The target is a bacterial gamma-glutamylcyclotransferase AIG2-like domain-containing protein.

Target sequence: MKQYYLAYGSNLNLRQMEWRCPTAKAVGTAVIKDYELLFKGSKTGAYLTIEPKVGAEVPVAVWSVEPADEQRLDVYEGYPAFYYKAELDLPVRYFSGKTVARTAFVYIMHEERPLGLPSGSYVRTCLEGYRNFGFDESILLTALDNSRRVANESG

Starting minibinder sequence: GKSEAEIDSEKMLEVLKAVLEQNSELDPQDVKFLDFLKEQAEEYGGSPKNVFSPEELDEFEEVIRNMKKLDPDKKALILELIERFRKILEQ

Modelled complex:
């Protein structure tokens, strides 16, 4: 049974998704309201996640995925240890022009992980994804600025 | 001494550190997955029984095999270590 998957990070990159999930199809976009975009991670790297924040928004691509695609995504996301899954109900703006409410799943990094500084390569890949979908790049840059500010205060 | 599992876990950690430090051409999602594996190797100390199922190890192997930009010698070593972990689970 097909599912809907919400991508807000490197999986906005169309070439990467074609390789990783060959049966997945981008069907439209959506906005996750009252969430903010953050770079968080491990001792050695930082990657995108989302967390609740009233008034903020995170733009996402909506992918139709087969069960095998979800299994591949689970591995790449380190589910459930690195990211967990949540379900959201939200309006999906299909590329066909229709807007339809859908239940979709999204990967969220466990919240106890700290803000971190991402690599330049990871940021560039995410920016390319934003450009693929015409998203407001300032959302991504704000997430980066937040990590830089916290790093300076800790340093 | 150290058990074979502990030695293999230390080797896995060394290889993953070297790959992450030395292989700047890796795709960012592959870096993310390798960083996840490194974190798991650090946390569990080479006792795979409570970390991964045989099915999960099969999936990890598939991901590693498909990393086009991973140095072939490092890829082979990671795959060898995954197989040694699988054999431990079978005992």
């Amino acid at each position: 049974m097909k599912q809907y998957y919400l991508a807000y990070g490197s999986n906005l990159n169309l070439r990467q998704m074609e390789w990783r999930c060959p049966t997945a199809k981008a069907v439209g976009t959506a906005v996750i309201k009252d969430y903010e975009l953050l770079f968080k991670g491990s001792k050695t790297g930082a990657y995108l996640t989302i967390e609740p924040k009233v008034g903020a928004e995170v733009p996402v691509a909506v992918w139709s995925v087969e069960p095998a695609d979800e299994q591949r995504l689970d591995v790449y996301e380190g589910y459930p240890a690195f990211y967990y899954k949540a379900e959201l109900d939200l309006p999906v703006r299909y590329f066909s022009g229709k807007t339809v409410a859908r239940t979709a799943f999204v990967y969220i990094m466990h919240e106890e992980r700290p803000l971190g500084l991402p690599s330049g390569s990871y940021v560039r890949t995410c920016l390319e994804g934003y450009r693929n979908f015409g998203f407001d790049e300032s959302i991504l840059l704000t997430a980066l600025d937040n990590s830089r500010r916290v790093a300076n205060e800790s340093g | 001494g150290k058990s074979e599992a502990e030695i293999d876990s230390e080797k896995m950690l060394e290889v993953l550190k070297a790959v992450l430090e030395q292989n700047s051409e890796l795709d960012p999602q592959d870096v993310k997955f390798l960083d996840f594996l490194k974190e798991q190797a650090e946390e569990y100390g080479g006792s795979p029984k409570n970390v991964f199922s045989p099915e999960e190890l099969d999936e990890f192997e598939e991901v590693i095999r498909n990393m086009k930009k991973l140095d072939p010698d490092k890829k082979a070593l990671i795959l060898e270590l995954i197989e040694r972990f699988r054999k431990i689970l079978e005992q």

All structures and binding outcomes here are computed predictions, not measurements.

## Variant 1

Could Asp30→Trp boost the predicted affinity of the starting binder, our first template?

Result: No, it likely reduces binding. Binder Asp30, in helix 2, forms a salt bridge with target Arg20. With tryptophan there, the binder has no reliable placement on the target, perhaps because a bulky, neutral ring cannot replace a small, charged partner.

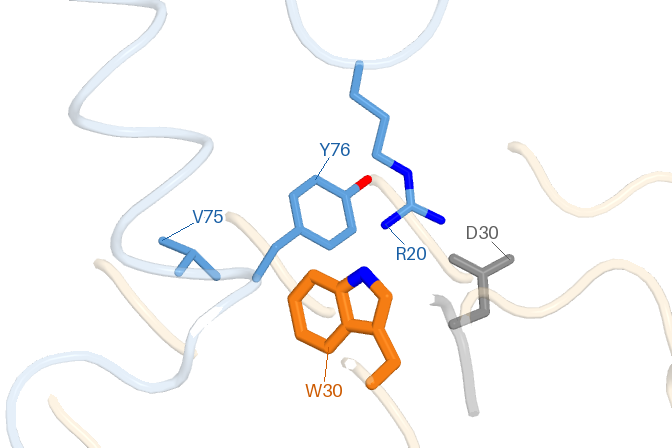
Asp30→Trp overlaid on the template's pose, with the old side chain gray, the new one orange, and target Arg20, Val75 and Tyr76 blue. Only one of the repeated predictions is pictured each time, with dashes for its possible hydrogen bonds; the text follows the consensus of the predictions, so the two can differ.

## Variant 2

Would swapping the template for the Asp27→Ser + Asp30→Gln variant improve predicted binding?

Result: No, a predicted setback. Binder loop residue Asp27 only grazes target Arg20, while Asp30 pairs with it. The variant's pose is uncertain. Removing negative charge near the arginine may be the cause, but neither mutation can be blamed individually.

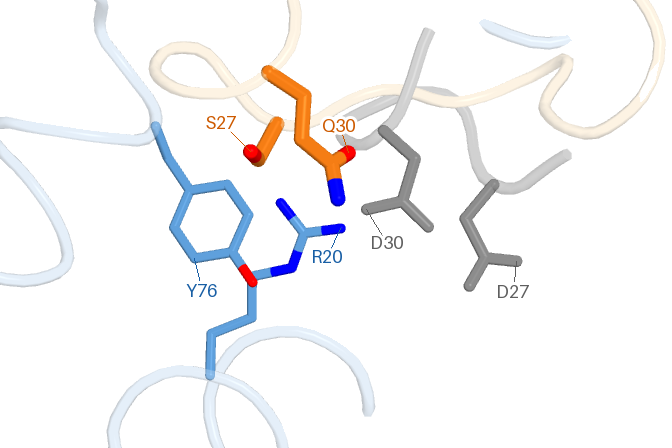
Asp27→Ser + Asp30→Gln overlaid on the template's pose, beside target Arg20 and Tyr76.

## Variant 3

Is predicted binding lost with Asp35→Trp + Glu39→Thr?

Result: Yes, modelled binding declines. In binder helix 2, Asp35 hydrogen-bonds to target Ser42, Thr44 and Tyr47 and rests against that tyrosine, while Glu39 forms a salt bridge with target Arg113. No dependable pose emerges for the variant. Tryptophan probably suits this cluster of hydroxyls poorly, and threonine has no charge to offer the arginine.

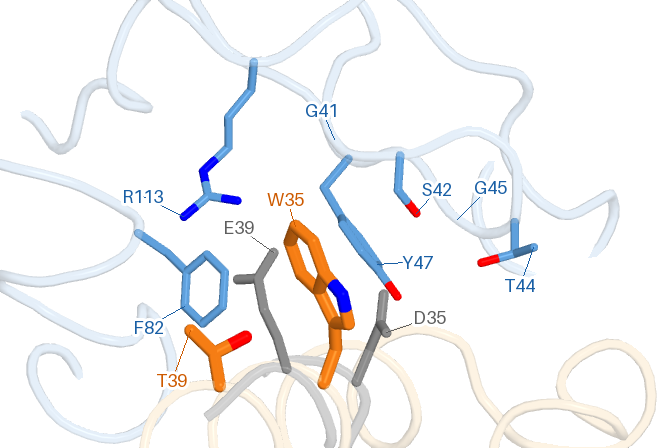
Asp35→Trp + Glu39→Thr, with target residues including Ser42, Thr44, Tyr47 and Arg113.

## Variant 4

Could Gln29→His + Lys68→Trp raise the binder's predicted affinity?

Result: No, binding is expected to weaken. Binder Gln29, in helix 2, hydrogen-bonds to target Ser10 and nestles against Gln16, Arg20 and Tyr76. Binder loop residue Lys68 lies on target Trp19. Rigid rings may fit less well than these flexible chains, but the variant's placement is too uncertain to tell.

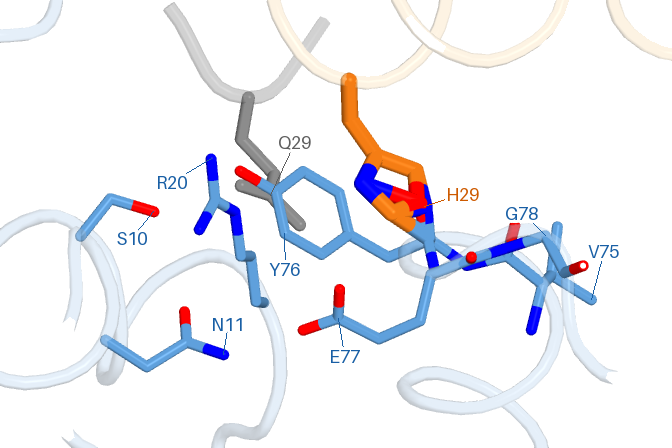
Gln29→His, with target residues including Ser10, Arg20 and Tyr76.

## Variant 5

Would replacing the template with the Glu59→Gln variant improve modelled binding?

Result: Yes, a predicted improvement. Binder Glu59, in helix 3, touches target Val75. Glutamine keeps that contact and adds packing and a hydrogen bond with target Tyr76, although binder Gln29 loses touch with target Gln16. A neutral amide plausibly sits more easily than a charge beside this largely nonpolar patch. This variant becomes the template.

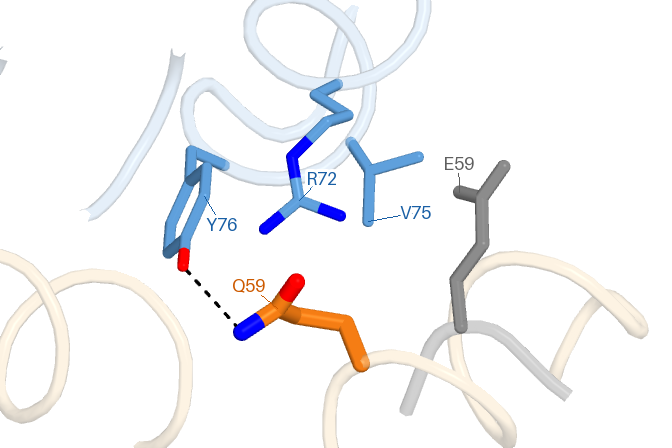
Glu59→Gln, with the old binder overlaid on the new pose, near target Arg72, Val75 and Tyr76.

## Variant 6

Is modelled binding lost with Asp35→Asn + Glu39→Asn?

Result: Yes, predicted binding declines sharply. Binder Asp35 engages the hydroxyls of target Ser42, Thr44 and Tyr47, and binder Glu39 pairs with target Arg113. The variant cannot be placed reliably. Asparagine preserves size at position 35 but shortens 39 and neutralizes both, suggesting that charge or reach matters here.

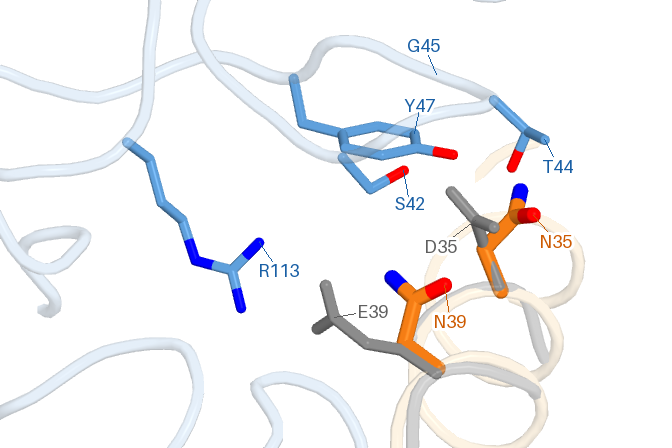
Asp35→Asn + Glu39→Asn overlaid on the template's pose, near target Ser42, Thr44, Tyr47 and Arg113.

## Variant 7

Could Asp35→Gly + Lys38→Arg boost predicted affinity?

Result: No, it is expected to reduce binding greatly. Glycine removes the binder side chain that bonds to target Ser42, Thr44 and Tyr47, and may also loosen helix 2. Binder Lys38, a turn along, only brushes target Thr44. Losing Asp35 seems the likelier cause, though the mutations come together and yield no trustworthy pose.

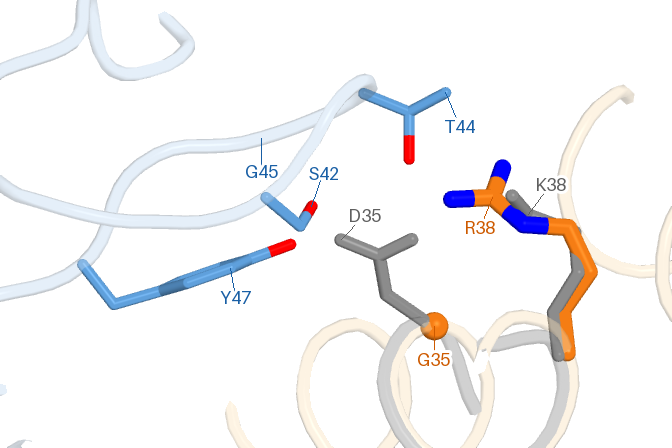
Asp35→Gly + Lys38→Arg overlaid on the template's pose, near target Ser42, Thr44, Gly45 and Tyr47.

## Variant 8

Would trading the template for the Asp27→Gln variant improve predicted binding?

Result: No, a large predicted setback. In the current template, binder Asp27 leans on target Gln16 and forms a salt bridge with Arg20. Glutamine is longer and uncharged, and this mutation alone leaves the pose unresolved. As in variant 2, a short acid appears to suit this loop position.

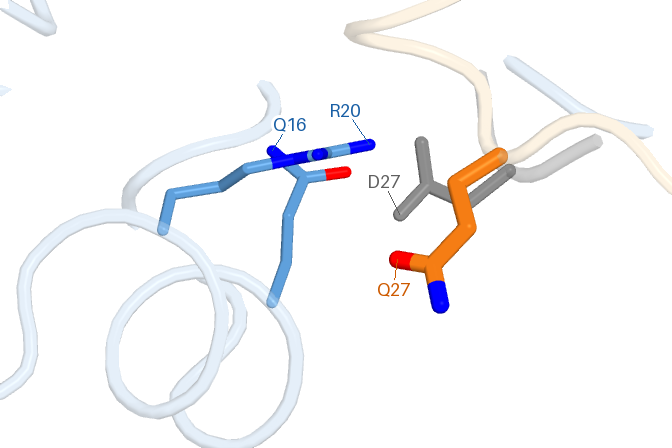
Asp27→Gln beside target Gln16 and Arg20.

## Variant 9

Is predicted binding lost with Asp30→Glu + Asn66→Phe?

Result: Yes, computed binding falls steeply. Binder Asp30 pairs with target Arg20, while binder Asn66, in helix 3, just reaches target Trp19. The variant has no credible pose despite keeping its charge. Glutamate's extra length, phenylalanine's bulk or both could be responsible.

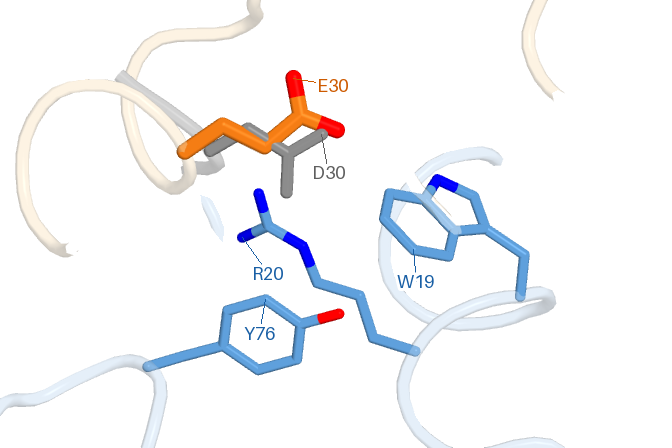
Asp30→Glu near target Trp19, Arg20 and Tyr76.

## Variant 10

Could Phe33→Met + Glu39→Lys strengthen predicted binding?

Result: No, it is predicted to weaken binding severely. Binder Phe33, in helix 2, covers target Val75 and Tyr76, and binder Glu39 pairs with target Arg113. Methionine gives up the flat ring, and lysine brings a like charge toward the arginine. Either could hurt, but the new contacts cannot be determined.

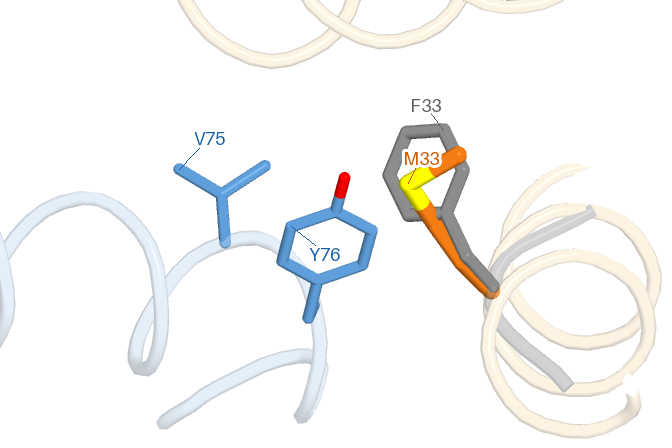
Phe33→Met overlaid on the template's pose, beside target Val75 and Tyr76.

## Variant 11

Would swapping the template for the Lys38→Met + Lys68→Arg variant improve modelled binding?

Result: Yes, a predicted improvement. In the template, binder Lys38 skims target Thr44 and binder Lys68 has no lasting contact. Met38 now packs against Thr44, and Arg68 against target Trp19. Binder Asp35 also gains a hydrogen bond to the backbone of target Gly45, while binder Phe36 loses contact with target Ala81.

Methionine may suit threonine's methyl group, and arginine's flat tip often favors aromatic rings. Their contributions cannot be separated, and both enter the template.

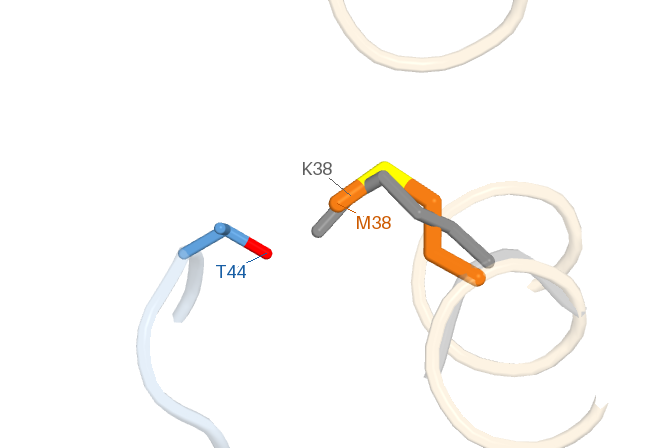
Lys38→Met beside target Thr44.

## Variant 12

Is modelled binding lost with Phe60→Tyr?

Result: No, predicted binding is roughly preserved. Either ring at this helix 3 position of the binder rests on target Val75, and the added hydroxyl finds no target partner. The template keeps Phe60.

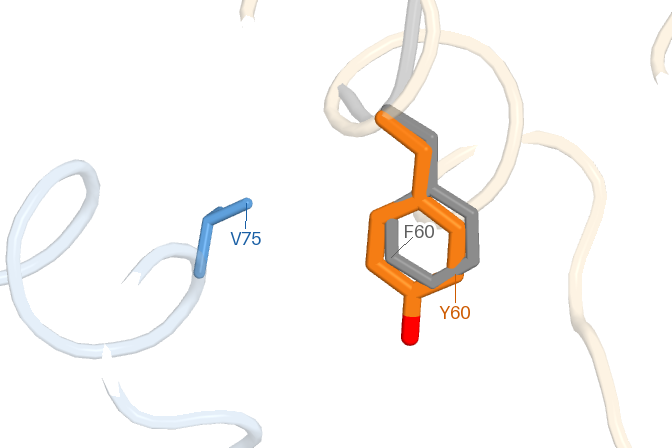
Phe60→Tyr beside target Val75.

## Variant 13

Could Arg68→Pro + Leu79→Phe boost the binder's predicted affinity?

Result: No, binding is expected to drop. Proline gives up the binder loop's contact with target Trp19, and binder position 79, in helix 4, has no consistent target contact with either side chain.

Elsewhere, binder Phe60 and Val63 lose their packing on target Val75 and Tyr76, respectively. Binder Asp27, Asp30 and Phe36 gain contacts with target Gln16, Tyr76 and Ala81, apparently too little to compensate. Either mutation might shift how the helices sit.

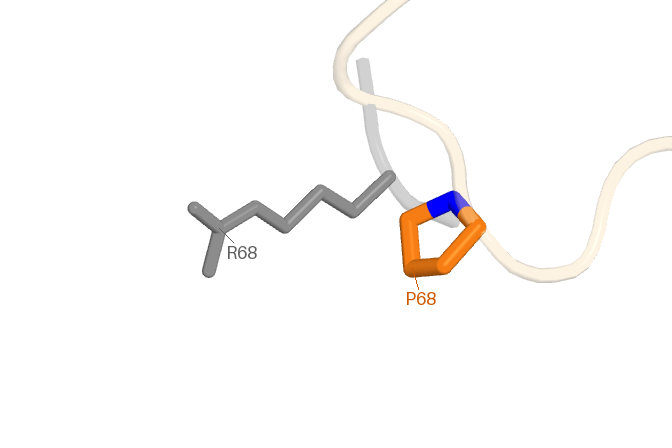
Arg68→Pro, with the old binder overlaid on the new pose and no target residue near enough to draw.

## Variant 14

Would replacing the template with the Phe33→Ile + Asn66→Thr variant improve predicted binding?

Result: No, a major predicted setback. Binder Phe33 lies against target Val75 and Tyr76, while binder Asn66 lightly touches target Trp19 and Arg20. The variant finds no convincing placement. Losing the ring may cost packing, and both replacements are beta-branched, which can fit awkwardly in helices.

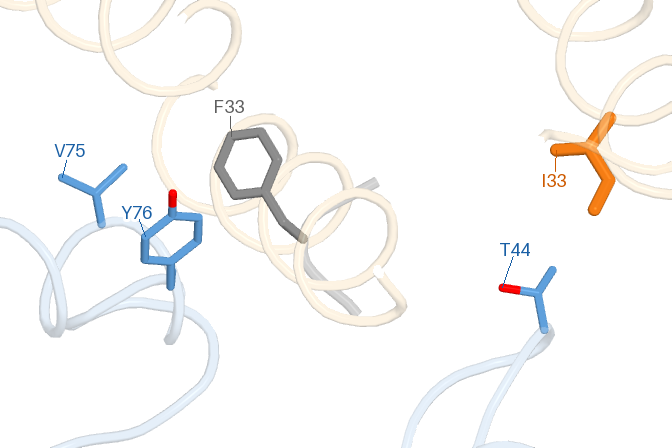
Phe33→Ile overlaid on the template's pose, near target Thr44, Val75 and Tyr76.

## Variant 15

Is predicted binding lost with Pro28→Gln + Phe60→Tyr?

Result: No, a large gain is predicted. Binder Pro28, at the start of helix 2, contacts target Tyr122 and Thr125. Glutamine keeps both, reaches target Ser121 and hydrogen-bonds to the Tyr122 backbone. Nearby, binder Asp27 gains packing and a hydrogen bond with target Gln16, and binder Gln29 gains a hydrogen bond to target Glu77.

Binder Tyr60 simply stays on target Val75. Because that mutation alone makes little difference in variant 12, the gain probably comes from Gln28, whose longer, polar side chain can bond where proline cannot. Both mutations are kept.

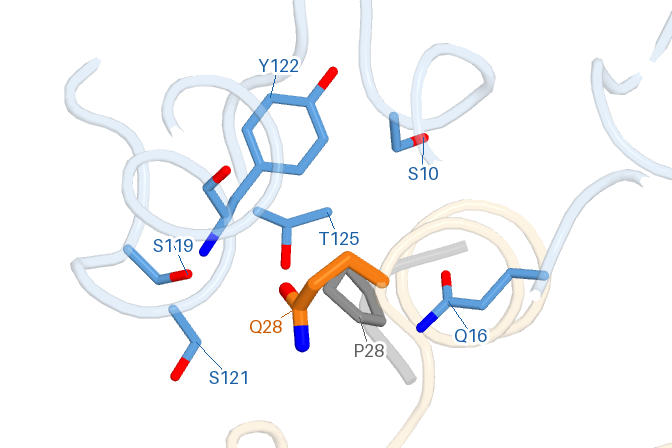
Pro28→Gln, with target residues including Gln16, Ser121, Tyr122 and Thr125.

## The final design

Variant 15 is the best overall, with far better predicted binding than the start and a confidently modelled interface. It carries Pro28→Gln + Lys38→Met + Glu59→Gln + Phe60→Tyr + Lys68→Arg.

Final sequence: GKSEAEIDSEKMLEVLKAVLEQNSELDQQDVKFLDFLMEQAEEYGGSPKNVFSPEELDQYEEVIRNMRKLDPDKKALILELIERFRKILEQ

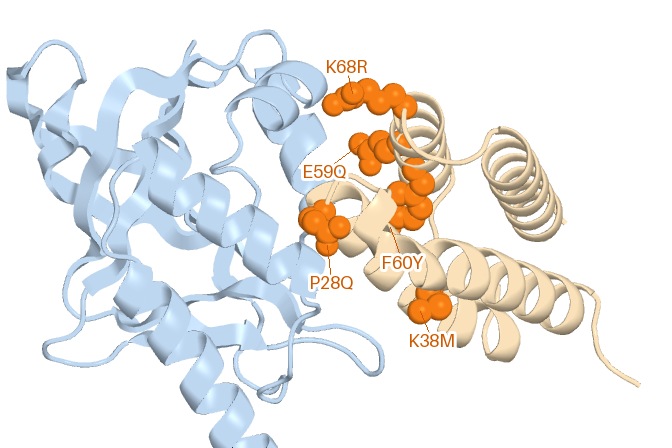
The final complex, with the target pale blue, the binder pale orange and side chains that differ from the start as orange spheres.

## What this target wants

The predictions favor a polar network centered on binder helix 2. Gln28 reaches target Tyr122, Gln29 bonds to target Ser10 and Glu77, and Lys32, never varied, pairs with that same glutamate. Acids appear to suit binder position 35, facing target Ser42, Thr44 and Tyr47, and position 39, facing target Arg113. Aspartates are also favored at binder positions 27 and 30, although in the final model they hydrogen-bond to target Gln16 and Tyr76 instead of pairing with Arg20.

For packing, the predictions favor binder Phe33, Val63, a neutral Gln59 and either phenylalanine or tyrosine at 60 around the target's Val75 and Tyr76 patch. Binder Met38 and Arg68, favored as a pair, add contacts with target Thr44 and Trp19.

They disfavor replacing the binder's acids at 27, 30, 35 and 39, removing the ring at 33, or placing histidine at 29 or proline or tryptophan at 68. Of these warnings, only those for 27 and 30 rest on single mutations.